# Supplementary Note: Sequential Edits to a Nanobody Against Archaeal Elongation Factor 1-beta

## Target, site and starting design

The target is elongation factor 1-beta from a Thermoproteota archaeon; the chain shown may be one domain of it. Proteins of this family promote nucleotide exchange on elongation factor 1A during translation.

Target sequence: MGKVIVVAKVLPSDLSINLENLYQEVKSNLPENIELKGYKIEPVAFGLNSLKLFFAIPDNLEGGTSKIEEFLMKIKGIEQVEIEFISLL

The site discussed here lies mostly on β-strands. It includes K3, I5 and V7; E35 and K37 to K40; E42; K52 and F54; and I83 to L88, ending at L89 in a loop. Nonpolar side chains (I5, F54, F85, I86, L88) sit among charged ones (K40, E42, K52, E84), so a binder meets both greasy and charged surface.

The binder is a nanobody, a single antibody domain that usually contacts its target through three loops, CDR1 to CDR3. Its residues are numbered sequentially along the chain, not by an antibody scheme.

Starting binder: QVQLVESGGGLVQAGGSLRLSCAASGSMPWDDSNGWYRQAPGKQRELVAVIQDAHVSMYADSVEGRSTISSDNAKNTVYLQLSSLKPEDTAVYYCNAGQANSLQHQSGFRYWGQGTQVTVSS

Predicted structure:
Amino acid sequence: MGKVIVVAKVLPSDLSINLENLYQEVKSNLPENIELKGYKIEPVAFGLNSLKLFFAIPDNLEGGTSKIEEFLMKIKGIEQVEIEFISLL
Amino acid sequence: QVQLVESGGGLVQAGGSLRLSCAASGSMPWDDSNGWYRQAPGKQRELVAVIQDAHVSMYADSVEGRSTISSDNAKNTVYLQLSSLKPEDTAVYYCNAGQANSLQHQSGFRYWGQGTQVTVSS
Repeated sequence: MGKVIVVAKVLPSDLSINLENLYQEVKSNLPENIELKGYKIEPVAFGLNSLKLFFAIPDNLEGGTSKIEEFLMKIKGIEQVEIEFISLL
Repeated sequence: QVQLVESGGGLVQAGGSLRLSCAASGSMPWDDSNGWYRQAPGKQRELVAVIQDAHVSMYADSVEGRSTISSDNAKNTVYLQLSSLKPEDTAVYYCNAGQANSLQHQSGFRYWGQGTQVTVSS
């Protein structure tokens, strides 16, 4: 059974949003069969940081990376999500 | 262009340890994926470990708890530490590097090394 690393770059809807808290919200609400392996907070522009999330999912997960994107877009404070993935076959 | 060279393989007794190195020449995008794979005679190549963005690692079940993947950006090198080696770990070990695929499924470019032999004797 293969797994896929999914990297999601998340932009907050407001500069006042605490990205550490946003990470905790994501961690607390994970869907089934999605693991959260870690995160980074990275500068994007002056005064704006992104939250980079590292997920692992089975390669046969229904919906694939779209499930992660849909999940993240439901979390308040997330304005934008960009998804990358890596097959681990 | 990037060229990857594996080293650190060899003959080791069961229970022993080895540290494999994957050195890159040229620009290595360390905020992409770097992985170690192995292929035993007559078997398909299989994943051993991957490190993403020099930060998050994942391991095949067969080596979980007995291996550590790490990177040293200053030396342009990715390492795989193997311990408690077993005869079934005998294989040619390959490293690779490349960019993650996007949501539009555009493949990143992946580089592979030529491999380093690990032989574990009983």

All structures and binding outcomes below are computed by a structure prediction model; none is measured. For the starting binder, the model finds no placement on the target that can be trusted. Each mutant is compared with the running best, which is at first this starting binder.

## 1. D53N/V56M

Variant D53N/V56M, both edits in the binder's CDR2, scored against the target: a predicted loss in affinity. D53N removes a negative charge, and V56M swaps a compact nonpolar side chain for a longer one. Neither the old nor the new binder has a dependable pose, so no contact can explain the result. The starting binder remains the running best.

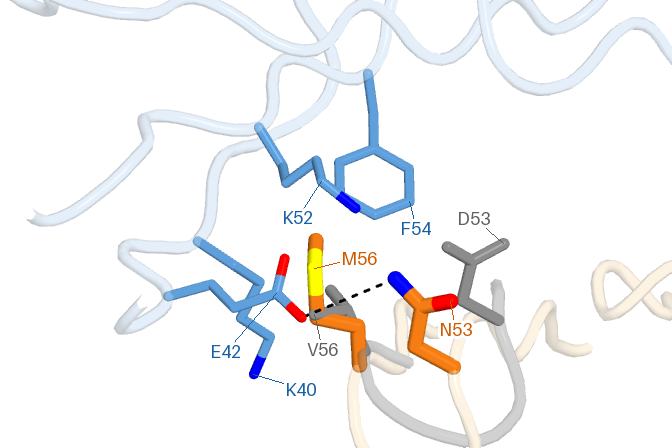
Close-up of D53N and V56M with target residues K40, E42, K52 and F54 (blue), the old side chains in gray laid onto the mutant's pose and the new ones in orange. Each close-up shows one of several predicted models, with close polar atoms joined by dashes; only those that persist from model to model count as bonds in the text.

## 2. D53E/M58Y

For the D53E/M58Y variant, also edited in CDR2, predicted affinity for the target falls relative to the running best. D53E keeps the negative charge on a longer side chain; M58Y replaces a flexible nonpolar residue with an aromatic one bearing a hydroxyl. The pose is again unreliable before and after, leaving the loss unexplained. Neither edit is kept.

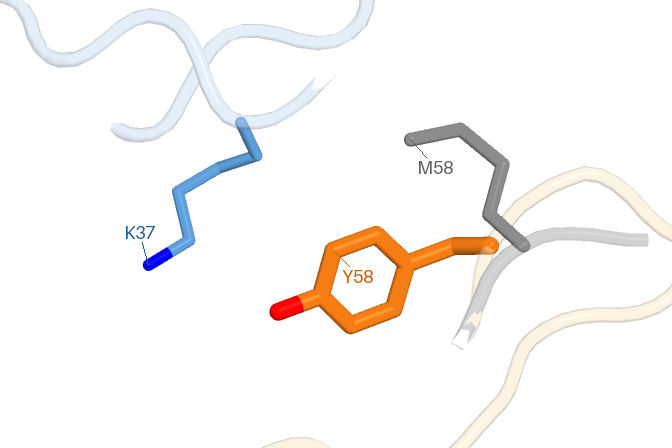
Close-up of M58Y near target residue K37, with the old binder laid onto the mutant's pose.

## 3. M58Y/S102P

Per the model, M58Y in CDR2 with S102P in CDR3 probably impairs recognition of the target. S102P exchanges a small polar residue for a rigid, nonpolar one. No trustworthy interface exists on either side of the comparison, so the contributions of the two edits cannot be separated. The running best is unchanged.

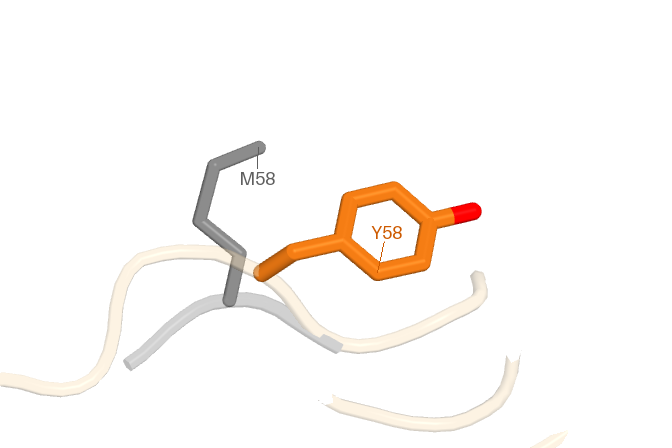
Close-up of M58Y, with the old binder laid onto the mutant's pose and no target residue close enough to be drawn.

## 4. D53Y/S102T

Variant D53Y/S102T, scored against the target: a predicted loss in affinity. D53Y trades a negative charge in CDR2 for a large aromatic ring, while S102T adds a methyl group in CDR3 and keeps the hydroxyl. With no firm pose for either binder, the contacts offer no reason. Both edits are dropped.

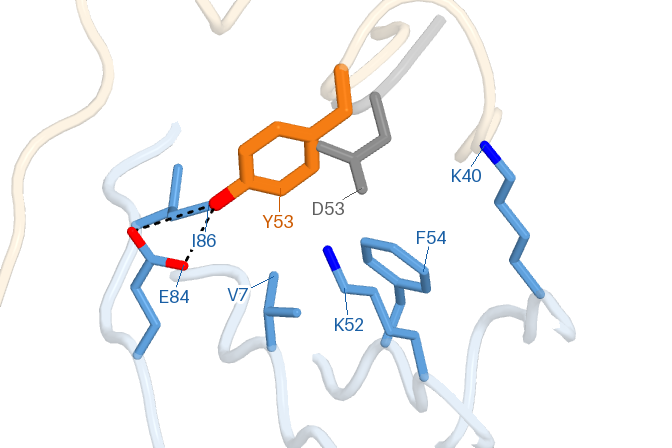
Close-up of D53Y with target residues V7, K40, K52, F54, E84 and I86.

## 5. Q52V/D53E/F109Y

For the Q52V/D53E/F109Y variant, predicted affinity for the target rises by a large margin relative to the running best. The model now places the binder with usable confidence. In CDR2, V52 lies against target residues I5, F54 and I86, and E53 forms salt bridges with K40 and K52 while touching F54, although target acids E42 and E84 are also close. Y109, in CDR3, holds no steady contact. A nonpolar residue beside nonpolar neighbors and an acid beside two lysines plausibly help, but the three edits arrive together and their shares are unknown. All three carry forward.

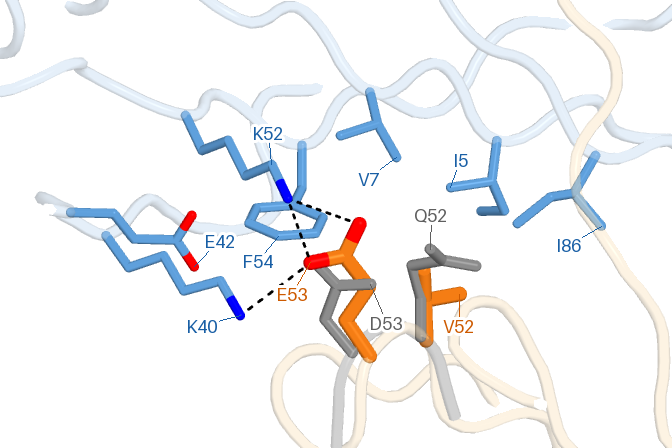
Close-up of Q52V and D53E with target residues I5, V7, K40, E42, K52, F54 and I86.

## 6. V52L/N101L

Per the model, V52L in CDR2 with N101L in CDR3 probably impairs recognition of the target, and by a large margin. In the running best, V52 packs against target residues I5, F54 and I86, while N101 pairs backbone to backbone with F85 and also touches its side chain. The mutant has no reliable pose, so the fate of these contacts is unknown. One possible reason is that the larger leucines fit less well, but neither edit is tested alone. The running best stands.

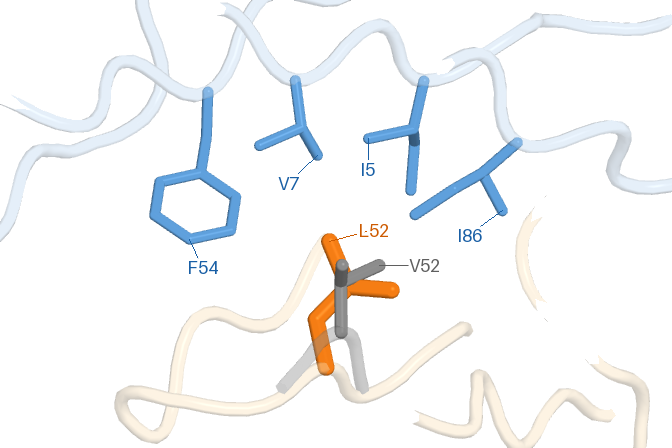
Close-up of V52L with target residues I5, V7, F54 and I86.

## 7. V56F/S102M

Variant V56F/S102M, scored against the target: a large predicted loss in affinity. Before the edits, V56 in CDR2 rests on target residues K37 and F54, and S102 in CDR3 only grazes I83, E84 and F85. Afterward the model offers no dependable placement. Both new side chains are much larger, and crowding is a possible cause, though the missing pose prevents a check. Neither edit is retained.

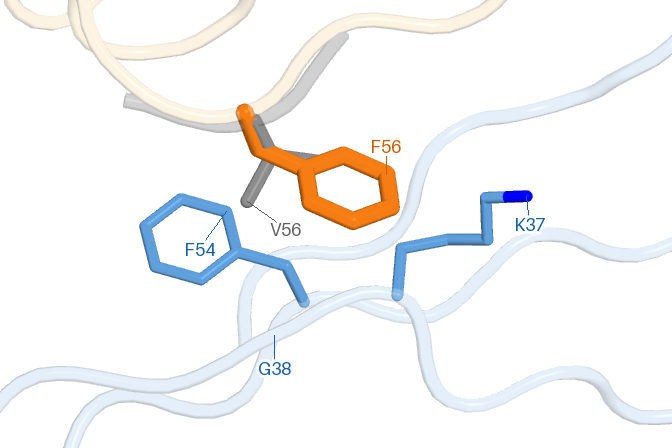
Close-up of V56F with target residues K37, G38 and F54, the mutant laid onto the earlier design's pose.

## 8. H55L/N101I/Q106R

For the H55L/N101I/Q106R variant, predicted affinity for the target falls relative to the running best. In CDR2, L55 keeps H55's packing on target residues K40 and F54 but loses its hydrogen bond to the backbone of Y39. In CDR3, I101 moves its backbone pairing from F85 to I86 and packs on L88, while R106 loses Q106's contact with F85. Binder residue R110 also drops its bond to the S87 backbone, although L103 gains packing on I83. The lost polar contacts may outweigh the gains, but the blame cannot be divided. The running best is unchanged.

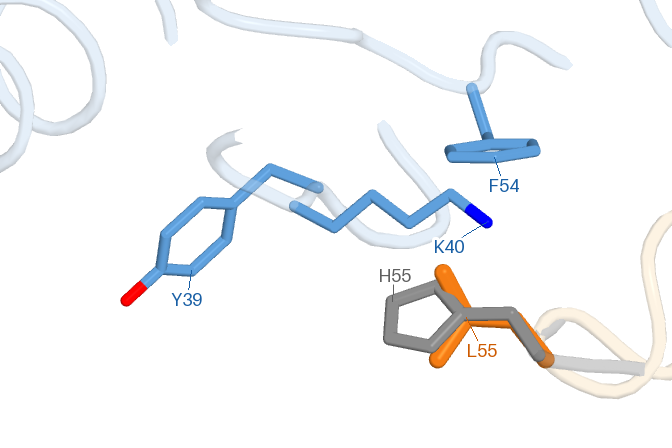
Close-up of H55L with target residues Y39, K40 and F54.

## 9. S33R/L103G

Per the model, S33R in CDR1 with L103G in CDR3 probably impairs recognition of the target. R33 keeps the contact with target residue I86 and adds a hydrogen bond to the S87 backbone. G103, like L103 before it, makes only slight contact, and framework residue Y37 loses its packing on L89. The loss of nonpolar contact at L89 may contribute; the new hydrogen bond evidently does not compensate. Both edits are set aside.

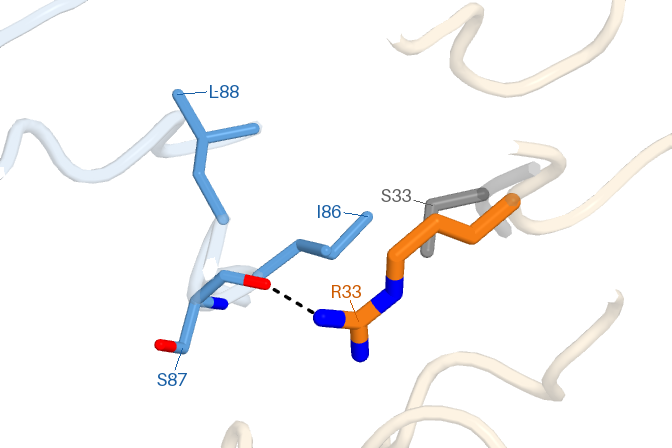
Close-up of S33R with target residues I86, S87 and L88.

## 10. V50E/R110N

Variant V50E/R110N, scored against the target: a large predicted loss in affinity. V50, in CDR2, packs on target residue L88; E50 merely grazes S87. In CDR3, N110 lacks R110's hydrogen bond to the S87 backbone. Contacts from S33 to I86, Y37 to L89 and the N101 backbone to F85 also vanish, while the backbone of E53 gains a hydrogen bond to K40. Placing a charge where a nonpolar residue met a leucine is a likely factor, though R110N may share the cost. The running best remains.

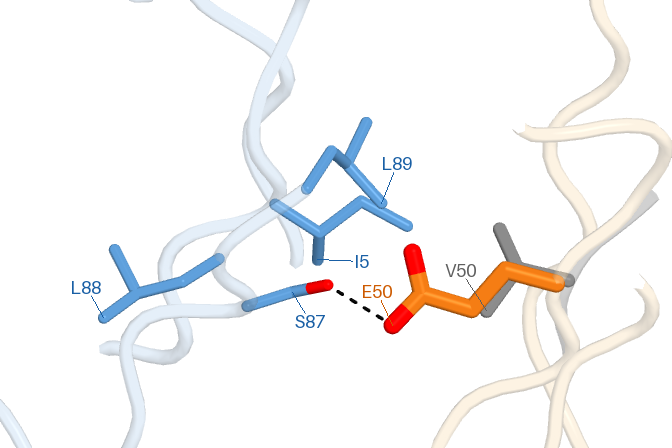
Close-up of V50E with target residues I5, S87, L88 and L89.

## 11. V50L/E53Q

For the V50L/E53Q variant, both edits in CDR2, predicted affinity for the target falls relative to the running best. L50 still packs on target residue L88. Q53 hydrogen-bonds K52 and E84 and touches V7 and F54, but being uncharged it cannot keep E53's salt bridges with K40 and K52. That lost charge pairing is a plausible reason, although V52 also leaves I86 and M58 leaves A56. Neither edit is carried forward.

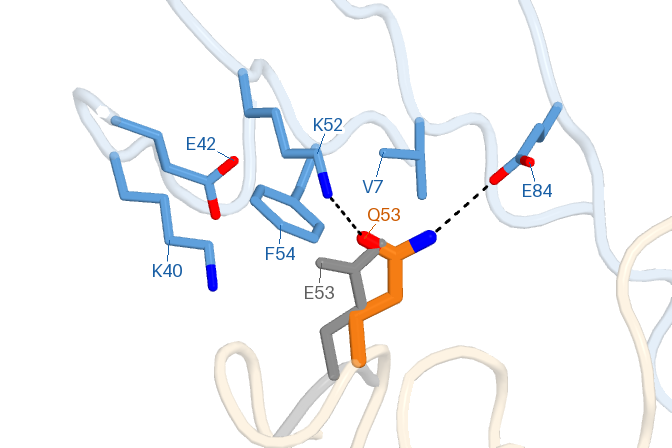
Close-up of E53Q with target residues V7, K40, E42, K52, F54 and E84.

## 12. S33R/V56L

Per the model, S33R in CDR1 with V56L in CDR2 probably impairs recognition of the target. On paper the new contacts look richer: R33 bonds to the backbone of target residues S87 and L88, and L56 adds I5 to V56's packing on K37 and F54. Elsewhere, V52 loses I86, M58 loses A56, and Y37 exchanges packing on L89 for a hydrogen bond to the L88 backbone. The contacts do not clearly explain the loss. The running best stays.

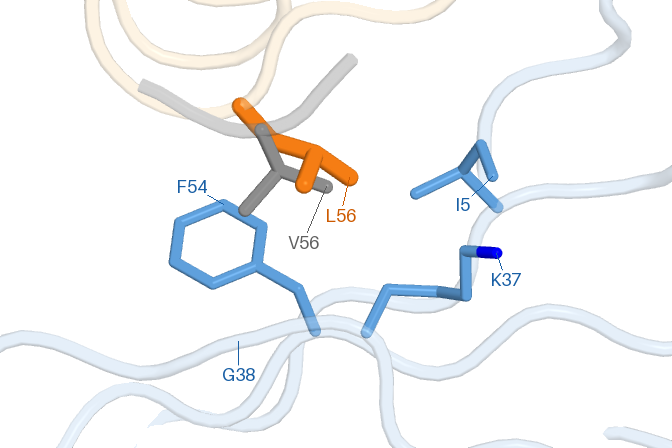
Close-up of V56L with target residues I5, K37, G38 and F54.

## 13. M58Y/G98E

Variant M58Y/G98E, scored against the target: a predicted gain in affinity. In CDR2, Y58 keeps M58's packing on target residues I5 and A56 but gives up K3 and L88. In CDR3, E98 lightly touches I86 and S87, where G98 had no steady contact; R110 loses its bond to the S87 backbone. These changes do not account for the improvement, nor show which edit matters. Both join the running best.

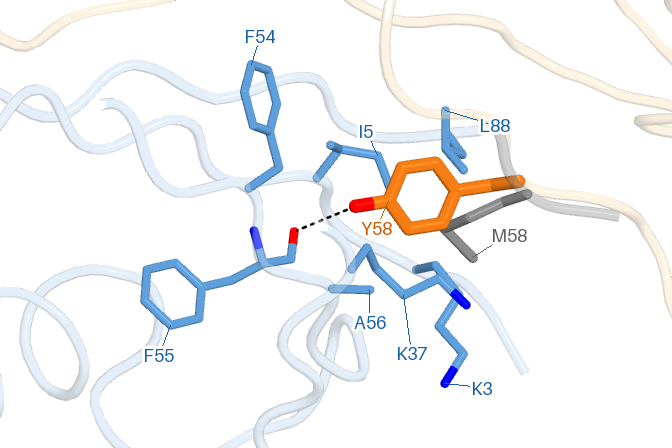
Close-up of M58Y with target residues K3, I5, K37, F54, F55, A56 and L88.

## 14. E53R/H55L

For the E53R/H55L variant, edited twice in CDR2, predicted affinity for the target falls far below the running best. E53 had bridged target lysines K40 and K52, and H55 had bonded to the Y39 backbone while packing on K40 and F54. No reliable pose survives. R53 would bring positive charge toward two lysines, so repulsion is a reasonable suspicion, though H55L is changed at the same time. Neither edit is kept.

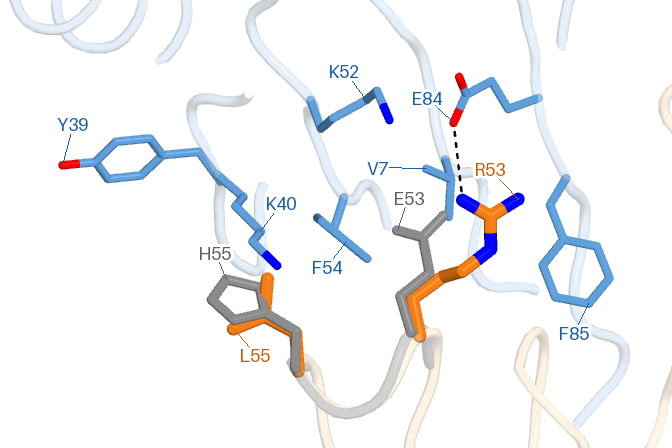
Close-up of E53R and H55L with target residues V7, Y39, K40, K52, F54, E84 and F85.

## 15. S33P/N101T

Per the model, S33P in CDR1 with N101T in CDR3 probably impairs recognition of the target, and severely. S33 had packed on target residue I86; N101 had paired its backbone with F85 and touched the side chain. The mutant's pose cannot be trusted. Proline's rigidity may disturb CDR1, but no contact confirms this, and N101T could matter equally. The running best is unchanged.

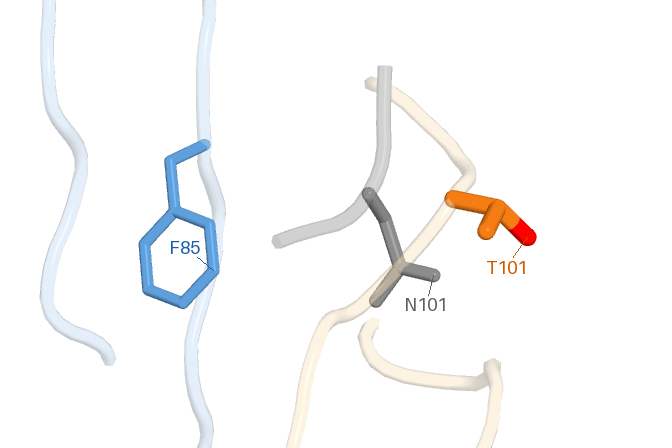
Close-up of N101T with target residue F85.

## 16. S33L/H105P

Variant S33L/H105P, scored against the target: a predicted gain in affinity. In CDR1, L33 packs on target residue F85 where S33 touched I86. In CDR3, H105 had no steady contact, whereas P105 packs along I83, E84, F85 and I86 and pairs its backbone with I86. L47, V50 and Y58 shift from L88 to L89, and Y58 leaves I5. The added nonpolar contact likely helps, without showing which edit contributes more. Both are carried forward.

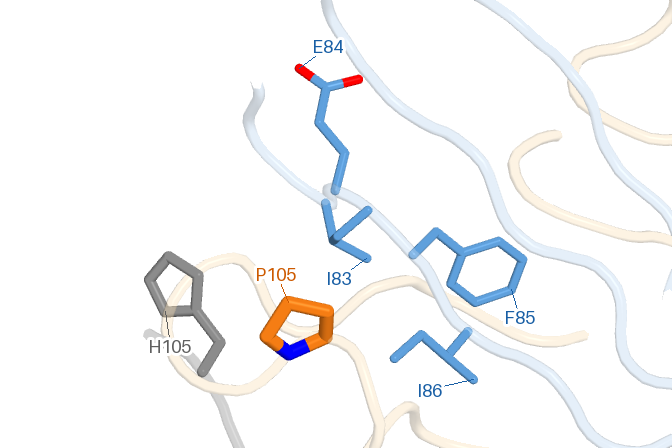
Close-up of H105P with target residues I83, E84, F85 and I86, the old binder laid onto the mutant's pose.

## 17. E53K/P105M

For the E53K/P105M variant, predicted affinity for the target falls relative to the running best. In CDR2, K53 still touches target residue F54 but loses the salt bridges with K40 and K52. In CDR3, M105 only brushes I86, losing P105's wider packing and backbone pairing. D32 and V52 gain contact with F85. Like charges near the lysines and the thinner CDR3 contact both offer plausible reasons. Neither edit is adopted.

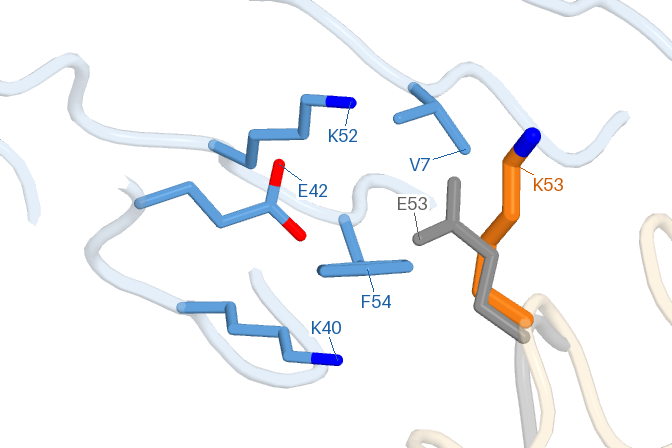
Close-up of E53K with target residues V7, K40, E42, K52 and F54.

## 18. D32L/V52I

Per the model, D32L in CDR1 with V52I in CDR2 probably impairs recognition of the target. L32 packs on target residue F85, which D32 only grazed, and I52 adds F85 to V52's contacts with I5 and F54. Meanwhile, P105 loses its packing on I83, E84 and F85. The extra bulk may come at P105's expense, but the two edits cannot be told apart. The running best stands.

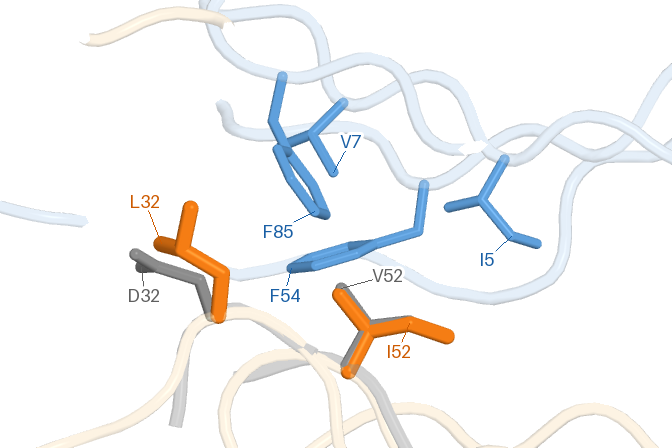
Close-up of D32L and V52I with target residues I5, V7, F54 and F85.

## 19. H55L/R110K

Variant H55L/R110K, scored against the target: a predicted gain in affinity. In CDR2, L55 retains H55's packing on target residues K40 and F54 without its bond to the Y39 backbone. In CDR3, K110 lightly touches L88, whereas R110 had hydrogen-bonded S87 and the L88 backbone. V52 also leaves I5. The listed contacts mostly shrink, so they do not explain the gain. Both edits are retained.

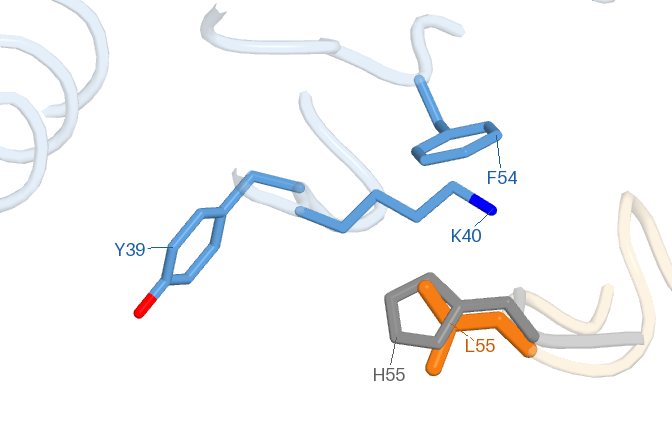
Close-up of H55L with target residues Y39, K40 and F54.

## Final design

The overall best is the last mutant, which combines Q52V, D53E, F109Y, M58Y, G98E, S33L, H105P, H55L and R110K. It is predicted to bind far better than the starting binder, with a confident modelled interface.

Final binder: QVQLVESGGGLVQAGGSLRLSCAASGSMPWDDLNGWYRQAPGKQRELVAVIVEALVSYYADSVEGRSTISSDNAKNTVYLQLSSLKPEDTAVYYCNAEQANSLQPQSGYKYWGQGTQVTVSS

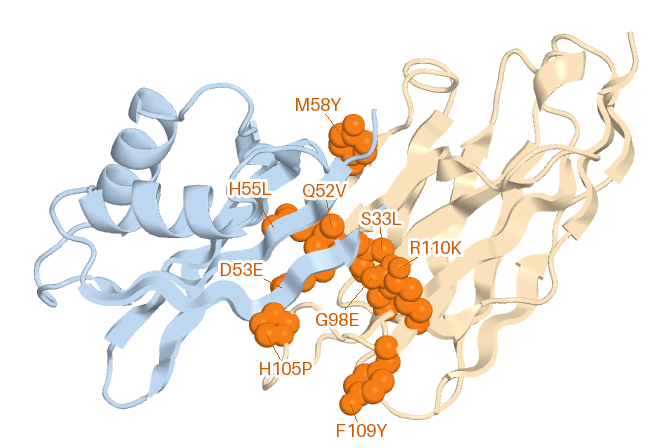
The whole final complex, with the target in pale blue, the binder in pale orange and the side chains that differ from the start as orange spheres.

## What this target wants from a binder

The predictions favor an acid facing target lysines K40 and K52. In the final design, E53 fills that role; Q53, R53 and K53 each appear in mutants that lose, always beside a second edit. The acid alone is no guarantee, since D53E also loses when paired with M58Y in the starting binder.

Around F54, the predictions favor compact nonpolar residues: V52 and V56. Larger replacements at either position accompany losses, though never alone. L55 also packs here, but H55L loses in two combinations and gains only with R110K, so its value seems to depend on context.

Along I83 to I86, P105 supplies nonpolar packing and backbone pairing, and L33 packs on F85. R33 and P33 both occur in losing mutants. N101 is best left alone on present evidence, as L, I and T all accompany losses there; so do P, T and M at S102.

Near L89, the final design gathers Y37, L47, V50 and Y58. The predictions favor keeping V50 nonpolar and compact: E50 coincides with a large loss and L50 with a smaller one. Y58 loses twice in the starting binder and gains only beside E98, which hydrogen-bonds S87 in the final model.

Overall, the predictions favor compact nonpolar contacts around one well-placed acid. They advise against positive charge facing the lysines, charge against the leucines, and judging an edit by its contact list alone.